# Substitutions in an antibody Fv against a DUF1488 family protein

The target is a DUF1488 family protein from Hyphomicrobiales.

Target sequence: MSEVIDDATSAAGYKFDLFDAETKEIVKVFATRDALQKAVAIGDTERSFDLVLIEAANAKFGRGELEEDGLILIKPGDLPD

Starting Fv, with VH and VL each numbered sequentially: VH: EVQLVESGGGLVQPGGSLRLSCAASGFTISSDLMSWVRQAPGKGLEWVSVILPGGTTYYADSVKGRFTISRHNSKNTLYLQMNSLRAEDTAVYYCARGWMVFDVWGQGTTVTVSS VL: DIVMTQSPSFLSASVGDRVTITCRASQGINEFALAWYQQKPGKAPKLLIYAGDSLHSGVPSRFSGSGSGTEFTLTISSLQPEDFATYYCQQYDDLTPLTFGQGTKLEIK

The two are predicted to dock like this:
Amino acid sequence: MSEVIDDATSAAGYKFDLFDAETKEIVKVFATRDALQKAVAIGDTERSFDLVLIEAANAKFGRGELEEDGLILIKPGDLPD
Amino acid sequence: EVQLVESGGGLVQPGGSLRLSCAASGFTISSDLMSWVRQAPGKGLEWVSVILPGGTTYYADSVKGRFTISRHNSKNTLYLQMNSLRAEDTAVYYCARGWMVFDVWGQGTTVTVSS
Amino acid sequence: DIVMTQSPSFLSASVGDRVTITCRASQGINEFALAWYQQKPGKAPKLLIYAGDSLHSGVPSRFSGSGSGTEFTLTISSLQPEDFATYYCQQYDDLTPLTFGQGTKLEIK
Repeated sequence: MSEVIDDATSAAGYKFDLFDAETKEIVKVFATRDALQKAVAIGDTERSFDLVLIEAANAKFGRGELEEDGLILIKPGDLPD
Repeated sequence: EVQLVESGGGLVQPGGSLRLSCAASGFTISSDLMSWVRQAPGKGLEWVSVILPGGTTYYADSVKGRFTISRHNSKNTLYLQMNSLRAEDTAVYYCARGWMVFDVWGQGTTVTVSS
Repeated sequence: DIVMTQSPSFLSASVGDRVTITCRASQGINEFALAWYQQKPGKAPKLLIYAGDSLHSGVPSRFSGSGSGTEFTLTISSLQPEDFATYYCQQYDDLTPLTFGQGTKLEIK
């Protein structure tokens, strides 16, 4: 379990894996429930739901914004308004 | 208006090769998730391959090593190079926008692998 | 691979009926990691519902999705003539590979 995520919060989110071709490692991503709801709203009006999540994950990975265990945590603030 | 139009399907012998094309309009494929999804006659849907905006690709195990997904950014066109074709590759091939969910689909192109 | 099993395989119903189609996963999946598609003969699939219960743009409100764990349902509250089609569920809890159900064909009675 990531240090900053309690059990109730982690159960409400969505996890998926990305493959980093340069390091040849799997990078784990967790989007919080509120981030998912925001991505759904964006996906209906502007951009697809999955692209929004993938772009946010890639951006955080590129900036080195990983949790201590290497997880990419996507909160609502990581998604476009 | 967002549209996807596949072409390049046809009849090919086992062991043969075929290249499918998917012309996109109304959005930029290099900035999106693009997949191929196939449907064998009278059967359900099977995801085949995806290419991500950064160029990373994933394949279903059944086509890995035989199929290559690619794109030509200035032509806004997605491709599927299919080599070493088998009878079980017979299907309608759809290009679709997405990976987790597929929100835009072409009308499909039919590939028949038969002697 | 996560196997998605739909039931029933065939369903006969009348205009105005309430219809429920079930999709069962071979293991527990995230409740947001499920989508539903409609496909008419000779046509490409059309996205109906994603993220478990979110209607895709332009989809009538008579369609709804629900479920968690291993069991998910698509409900059509009052069947219309244009709803006779084949319906597929799809999981994206495991992306390699993502998988579809075998389909449920909804026919006019």

Every structure and outcome described here comes from computation, and none has been measured.

## VH D32Q + VH G98H + VL S57R + VL Y92I

Problem: VH D32 rests against target L51, while VH G98 and VL S57 graze target D50 and D44, respectively. VL Y92 lies against target Y14 and hydrogen-bonds to it through its own backbone. What happens when all four are replaced?

Solution: The variant scores far below the starting design and is dropped. It has no reliable modelled pose. Histidine may crowd the space beside target D50, or isoleucine may fit target Y14 poorly, but the effects cannot be separated.

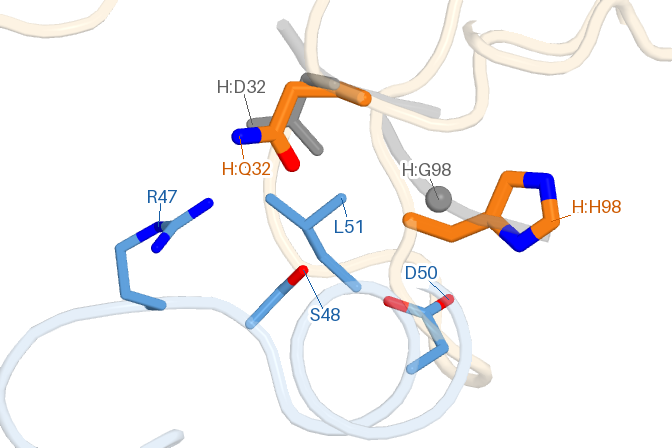
VH D32Q + VH G98H, overlaid on the earlier pose near target R47, S48, D50 and L51, with old side chains gray, new ones orange and target residues blue. Each close-up shows one of several predicted models, with close polar atoms joined by dashes; only those that persist from model to model count as bonds in the text.

## VL Y50H

Problem: The framework residue VL Y50 sits against target V40 and F49. How does histidine fare in its place?

Solution: This substitution is predicted to be strongly deleterious, so the starting design stays. The complex cannot be modelled with confidence. A smaller, more polar ring probably covers this hydrophobic patch less well than tyrosine does.

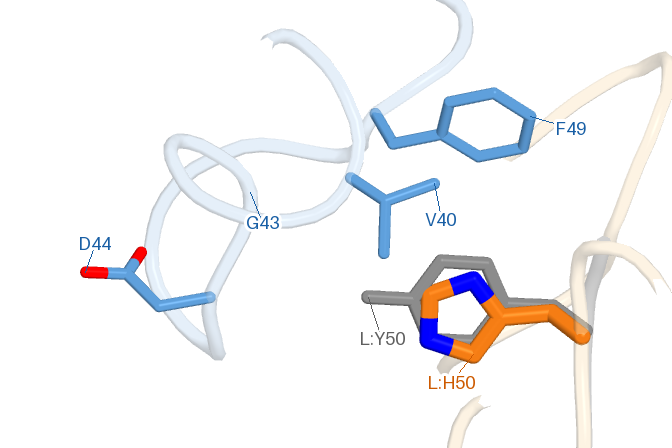
VL Y50H beside target V40, G43, D44 and F49.

## VH M100L + VL S57T

Problem: In CDR-H3, VH M100 nestles among target Y14, F16, D50 and I54, and its backbone hydrogen-bonds to that aspartate. VL S57 only brushes target D44. What do leucine and threonine do here?

Solution: The pair scores far below the starting design and is discarded, with no dependable pose. Branched leucine may not fit where flexible methionine does, although a contribution from VL S57T cannot be excluded.

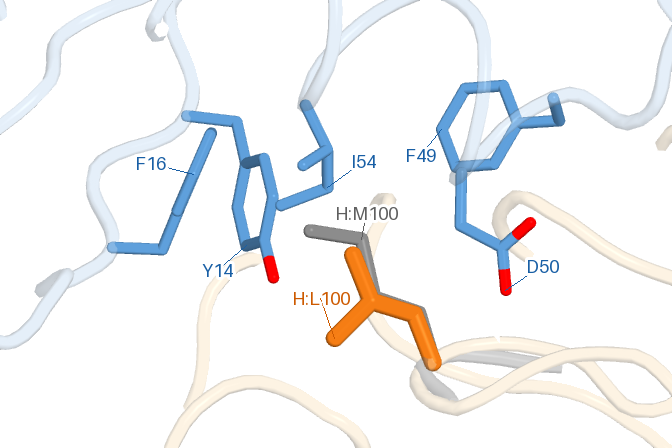
VH M100L, overlaid on the earlier pose, with target Y14, F16, F49, D50 and I54.

## VH T56I

Problem: VH T56, in CDR-H2, makes glancing contact with target F19. What is the effect of a more hydrophobic side chain?

Solution: The variant scores far below the starting design, which is retained. Its placement on the target is uncertain. Isoleucine would ordinarily suit a neighbouring phenylalanine, and the contacts do not explain the drop.

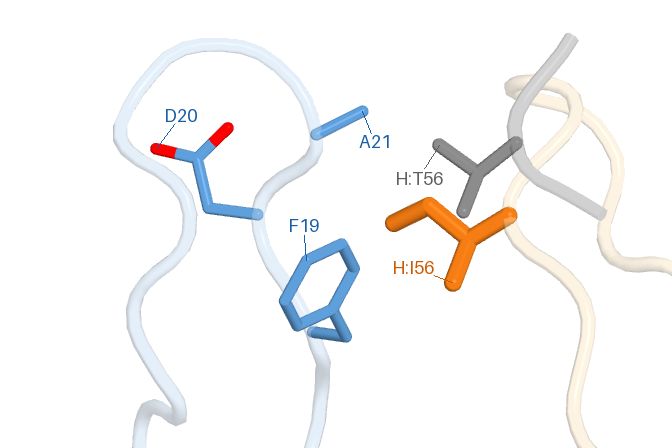
VH T56I near target F19, D20 and A21.

## VL L55Y

Problem: VL L55, in CDR-L2, has no consistent contact with the target. Does a change to tyrosine matter?

Solution: The substitution is predicted to be beneficial, and this variant becomes the best design so far. VL Y55 just reaches target V40, and elsewhere VH R97 gains a hydrogen bond to the backbone of target D44. Since the tyrosine touches so little, it may act indirectly by adjusting how the Fv sits.

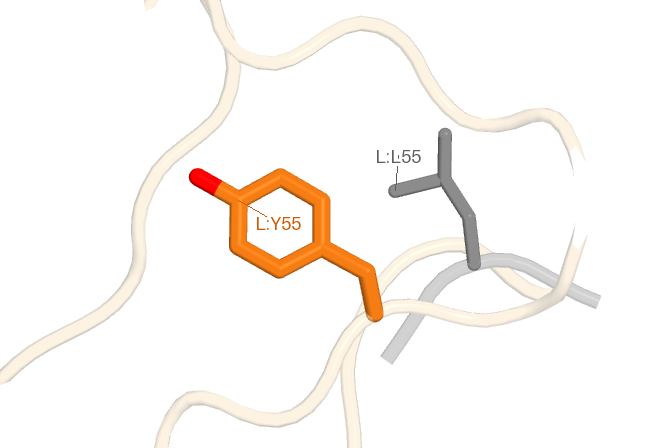
VL L55Y, with no target residue near enough to be drawn.

## VL N30G + VL Y50P

Problem: VL N30, in CDR-L1, hydrogen-bonds to the backbone of target G13 and leans on target Y14. VL Y50 covers target V40 and F49. What follows from putting in glycine and proline?

Solution: The variant scores below the best design so far and is not kept. VL G30 makes no lasting contact, and VL P50 retains only target V40. VL A51 also loses target F49, and VL S54 loses target V40.

In exchange, the VH V101 backbone hydrogen-bonds to target D50, VH D103 meets target S48, and VL D53 forms a salt bridge with target R33. These gains apparently do not offset the lost packing and hydrogen bond.

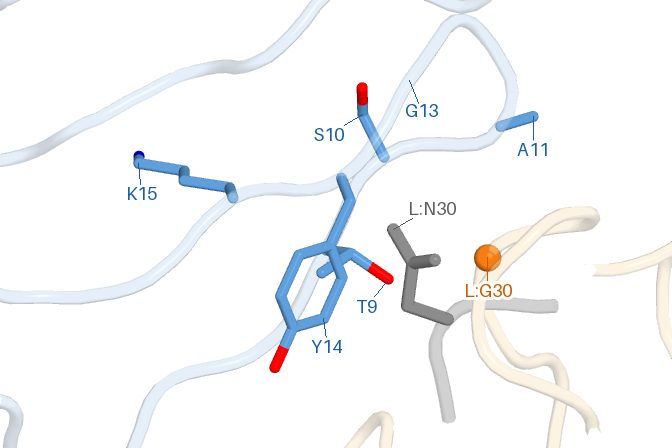
VL N30G with target T9, S10, A11, G13, Y14 and K15.

## VL S54D + VL Y92I

Problem: VL S54, in CDR-L2, touches target V40, and VL Y92, in CDR-L3, holds target Y14 through packing and a backbone hydrogen bond. How do aspartate and isoleucine compare?

Solution: Together they are predicted to be strongly deleterious, and neither is adopted. No trustworthy pose emerges. A charge beside target V40 and the loss of an aromatic partner for target Y14 are both plausible costs.

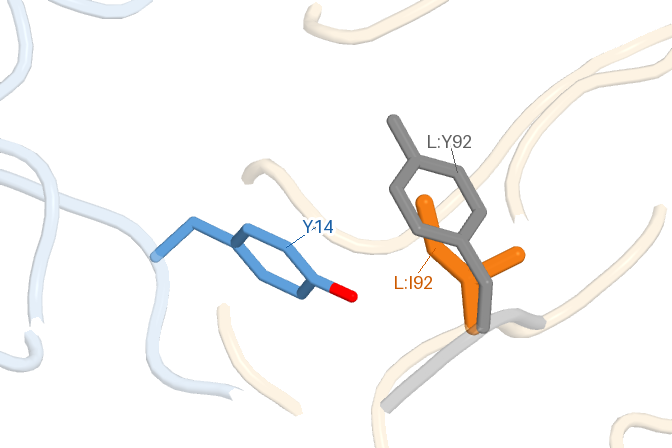
VL Y92I, overlaid on the earlier pose, beside target Y14.

## VH M100I + VL E31Q

Problem: VH M100 contacts target Y14, F16, D50 and I54, while VL E31 forms a salt bridge with target R33. What if the first becomes branched and the second uncharged?

Solution: The result scores far below the best design so far and is set aside, its binding geometry unresolved. Glutamine cannot form the salt bridge, and isoleucine lacks methionine's reach. The outcome resembles that of the variant with VH M100L, but neither isolates this position.

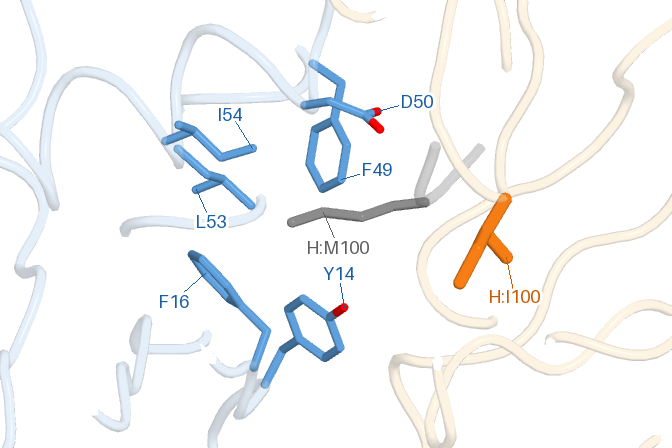
VH M100I, overlaid on the earlier pose, among target Y14, F16, F49, D50, L53 and I54.

## VH Y58D + VH G98K + VL Y50V + VL A51L

Problem: VH Y58 and VH G98 lightly touch target F19 and D50, respectively. VL Y50 lies on target V40 and F49, and VL A51 also meets that phenylalanine. Where does a variant changing all four land?

Solution: It scores far below the best design so far and goes no further. No pose is reliable enough to show new contacts. Lysine could in principle pair with target D50 but may lack room, and the VL substitutions may spoil the fit around target F49.

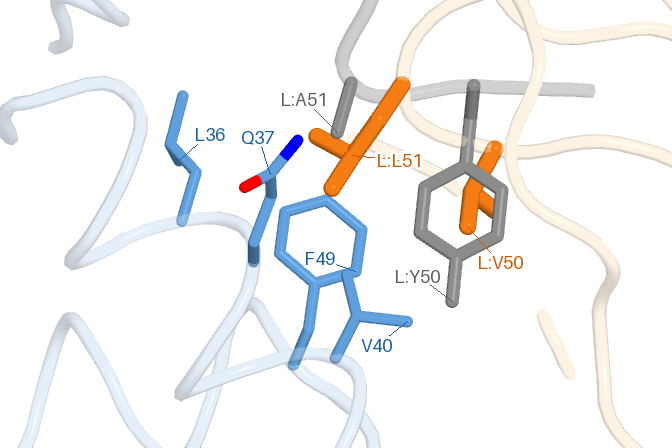
VL A51L + VL Y50V with target L36, Q37, V40 and F49.

## VL N30S + VL P97S

Problem: VL N30 hydrogen-bonds to the target G13 backbone and contacts target Y14. VL P97, in CDR-L3, has no persistent target contact. What does serine at both positions do?

Solution: This variant scores above the best design so far, and both substitutions join VL L55Y. VL S30 keeps the hydrogen bond but gives up target Y14, while VL S97 still has no regular contact. Elsewhere, VH M100 gains packing with target L53, and VL L95 with target F16.

A smaller polar residue or a more flexible CDR-L3 might let the loops settle against these hydrophobic residues. Either substitution could be responsible.

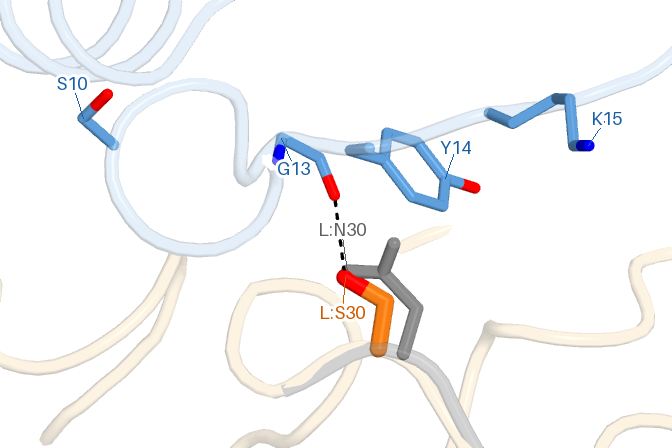
VL N30S near target S10, G13, Y14 and K15.

## VL S54D

Problem: VL S54 rests on target V40. What happens when aspartate is introduced here with no other change?

Solution: On its own, the substitution is predicted to be strongly deleterious, so serine stays. The Fv cannot be placed with confidence. The likely cost is stripping water from a carboxylate next to a nonpolar valine, which may also have hurt the earlier pairing with VL Y92I.

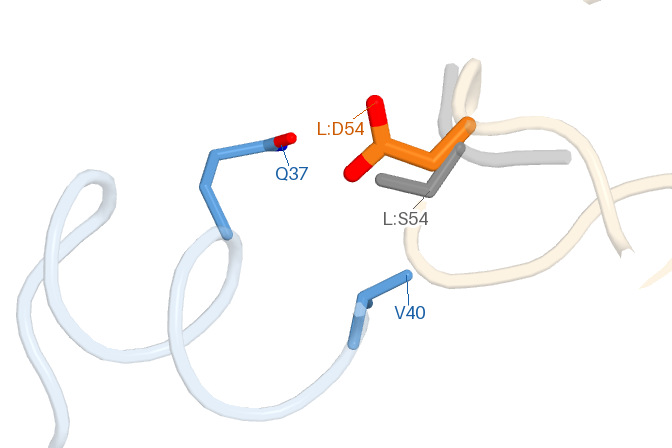
VL S54D, overlaid on the earlier pose, beside target Q37 and V40.

## VH R97Q + VL Y92R

Problem: VH R97, in CDR-H3, hydrogen-bonds to the backbone of target D44 and T45 and lies against target S48. VL Y92 packs with and hydrogen-bonds to target Y14. What comes of removing one arginine and adding another?

Solution: The variant scores far below the best design so far and is dropped. It yields no convincing pose. Glutamine may be too short to reach the target loop, and arginine may be a poor stand-in for the ring beside target Y14. Their shares of the loss are unknown.

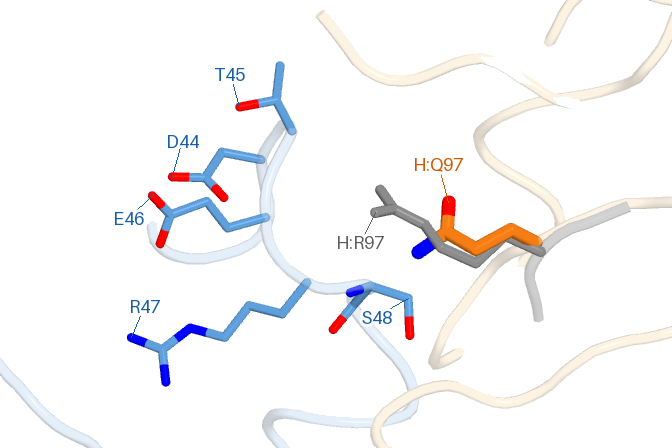
VH R97Q, overlaid on the earlier pose, with target D44, T45, E46, R47 and S48.

## VH D32S + VL S30R

Problem: VH D32, in CDR-H1, now hydrogen-bonds to the side chain and backbone of target S48 and presses against target S48 and L51. VL S30 bonds to the target G13 backbone. How does shortening one and lengthening the other turn out?

Solution: The combination is predicted to be strongly deleterious and is not carried forward. Its pose is uncertain. Serine may fail to reproduce the aspartate's hydrogen bonds, while arginine may be too bulky so close to the target backbone.

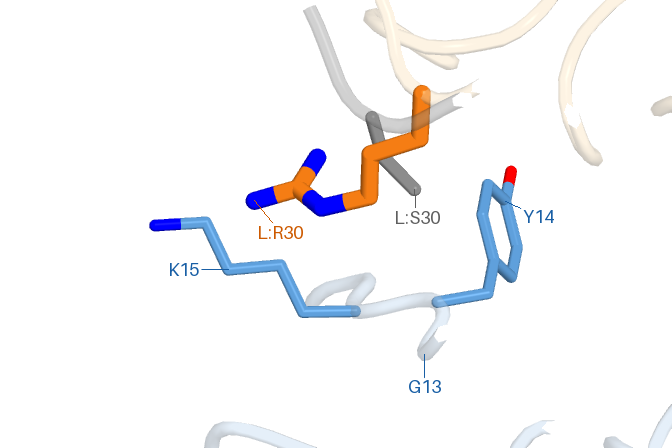
VL S30R beside target G13, Y14 and K15.

## VH S31V + VL F32V + VL Y50I + VL L95I

Problem: VH S31 skims target L51, and VL F32 contacts target A12, G13, R33 and L36. VL Y50 covers target V40 and F49, and VL L95 meets target F16. How do beta-branched residues fare at all four sites?

Solution: They score far below the best design so far, and none is kept. VH V31 still skims target L51, VL V32 contacts target G13, Y14, R33 and L36, and VL I50 retains target V40 and F49. VL I95, however, leaves target F16 and only grazes target Y14 and D17.

VH M100 also loses target L53, and VL A51 loses target F49. Looser hydrophobic packing seems to outweigh a new salt bridge between VL D53 and target R33.

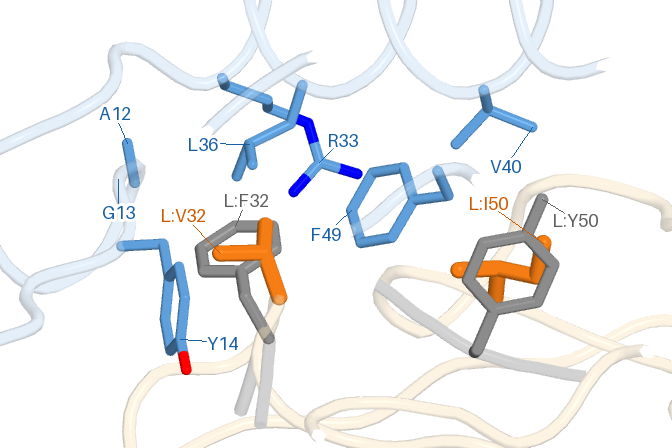
VL F32V + VL Y50I with target A12, G13, Y14, R33, L36, V40 and F49.

## VH I29V + VH G54R + VH T56I + VL H56K

Problem: VH I29 in CDR-H1, VH G54 and VH T56 in CDR-H2, and VL H56 in CDR-L2 all lack stable target contacts in the best design so far. What does replacing them do?

Solution: The set is predicted to be beneficial, and all four substitutions are kept. VH R54 reaches target N58, and VH I56 brushes target F19 and A21. VH V29 and VL K56 make no sustained contact.

Extending the interface through CDR-H2 may account for the gain, but no single substitution can be credited. VH T56I alone scores far below the starting design, so its effect either depends on context or is outweighed here.

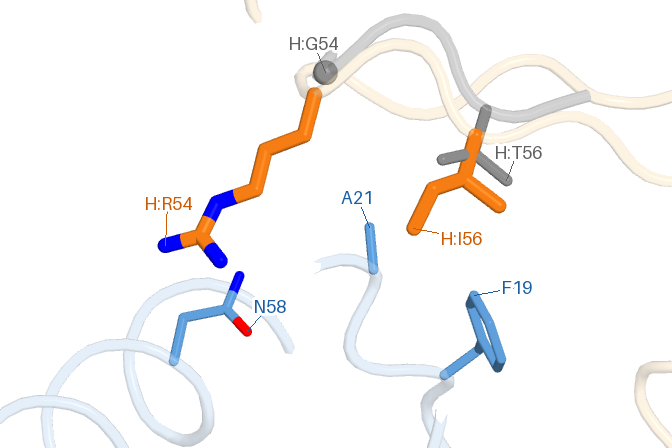
VH T56I + VH G54R near target F19, A21 and N58.

## The best design overall

The best design carries VH I29V + VH G54R + VH T56I + VL N30S + VL L55Y + VL H56K + VL P97S. It scores far above the starting design, and its interface is predicted with confidence.

Final sequence: VH: EVQLVESGGGLVQPGGSLRLSCAASGFTVSSDLMSWVRQAPGKGLEWVSVILPRGITYYADSVKGRFTISRHNSKNTLYLQMNSLRAEDTAVYYCARGWMVFDVWGQGTTVTVSS VL: DIVMTQSPSFLSASVGDRVTITCRASQGISEFALAWYQQKPGKAPKLLIYAGDSYKSGVPSRFSGSGSGTEFTLTISSLQPEDFATYYCQQYDDLTSLTFGQGTKLEIK

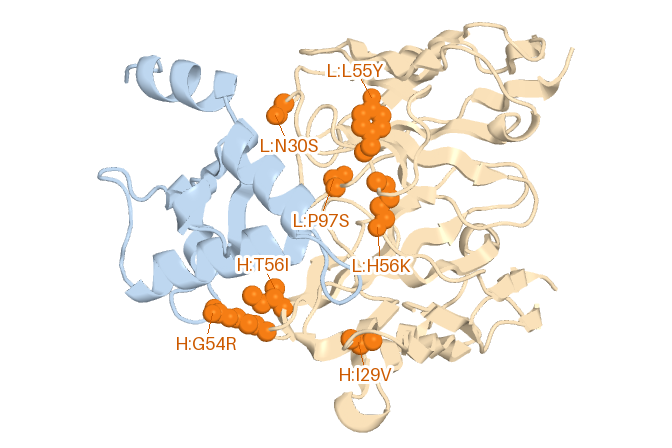
The whole final complex, with the target pale blue, the binder pale orange and side chains that differ from the start as orange spheres.

## What does this target want from a binder?

The predictions favor closely fitted hydrophobic contacts. Flexible VH M100 lies among target Y14, F16, L53 and I54. Aromatic VL Y50 covers target V40 and F49, supported by small VL A51 and uncharged VL S54. VL Y92 meets target Y14, VL F32 spans target A12, G13, R33 and L36, and VL L95 reaches target F16. Of these preferences, only those at VL 50 and VL 54 rest on single substitutions.

The favored designs also keep well-placed polar groups. The CDR-H3 backbone bonds to target D50, VH D32 to target S48, and the long VH R97 to the backbone of target D44 and T45. Small VL S30 bonds to the target G13 backbone, and acidic VL E31 pairs with target R33.

The predictions disfavor histidine at VL 50 and aspartate at VL 54. Less directly, they argue against branching at VH 100, bulk at VH 98, and losing the rings at VL 32, VL 50 or VL 92. They favor preserving this core and varying its margins, where residues have little contact or a replacement can keep the existing hydrogen bond.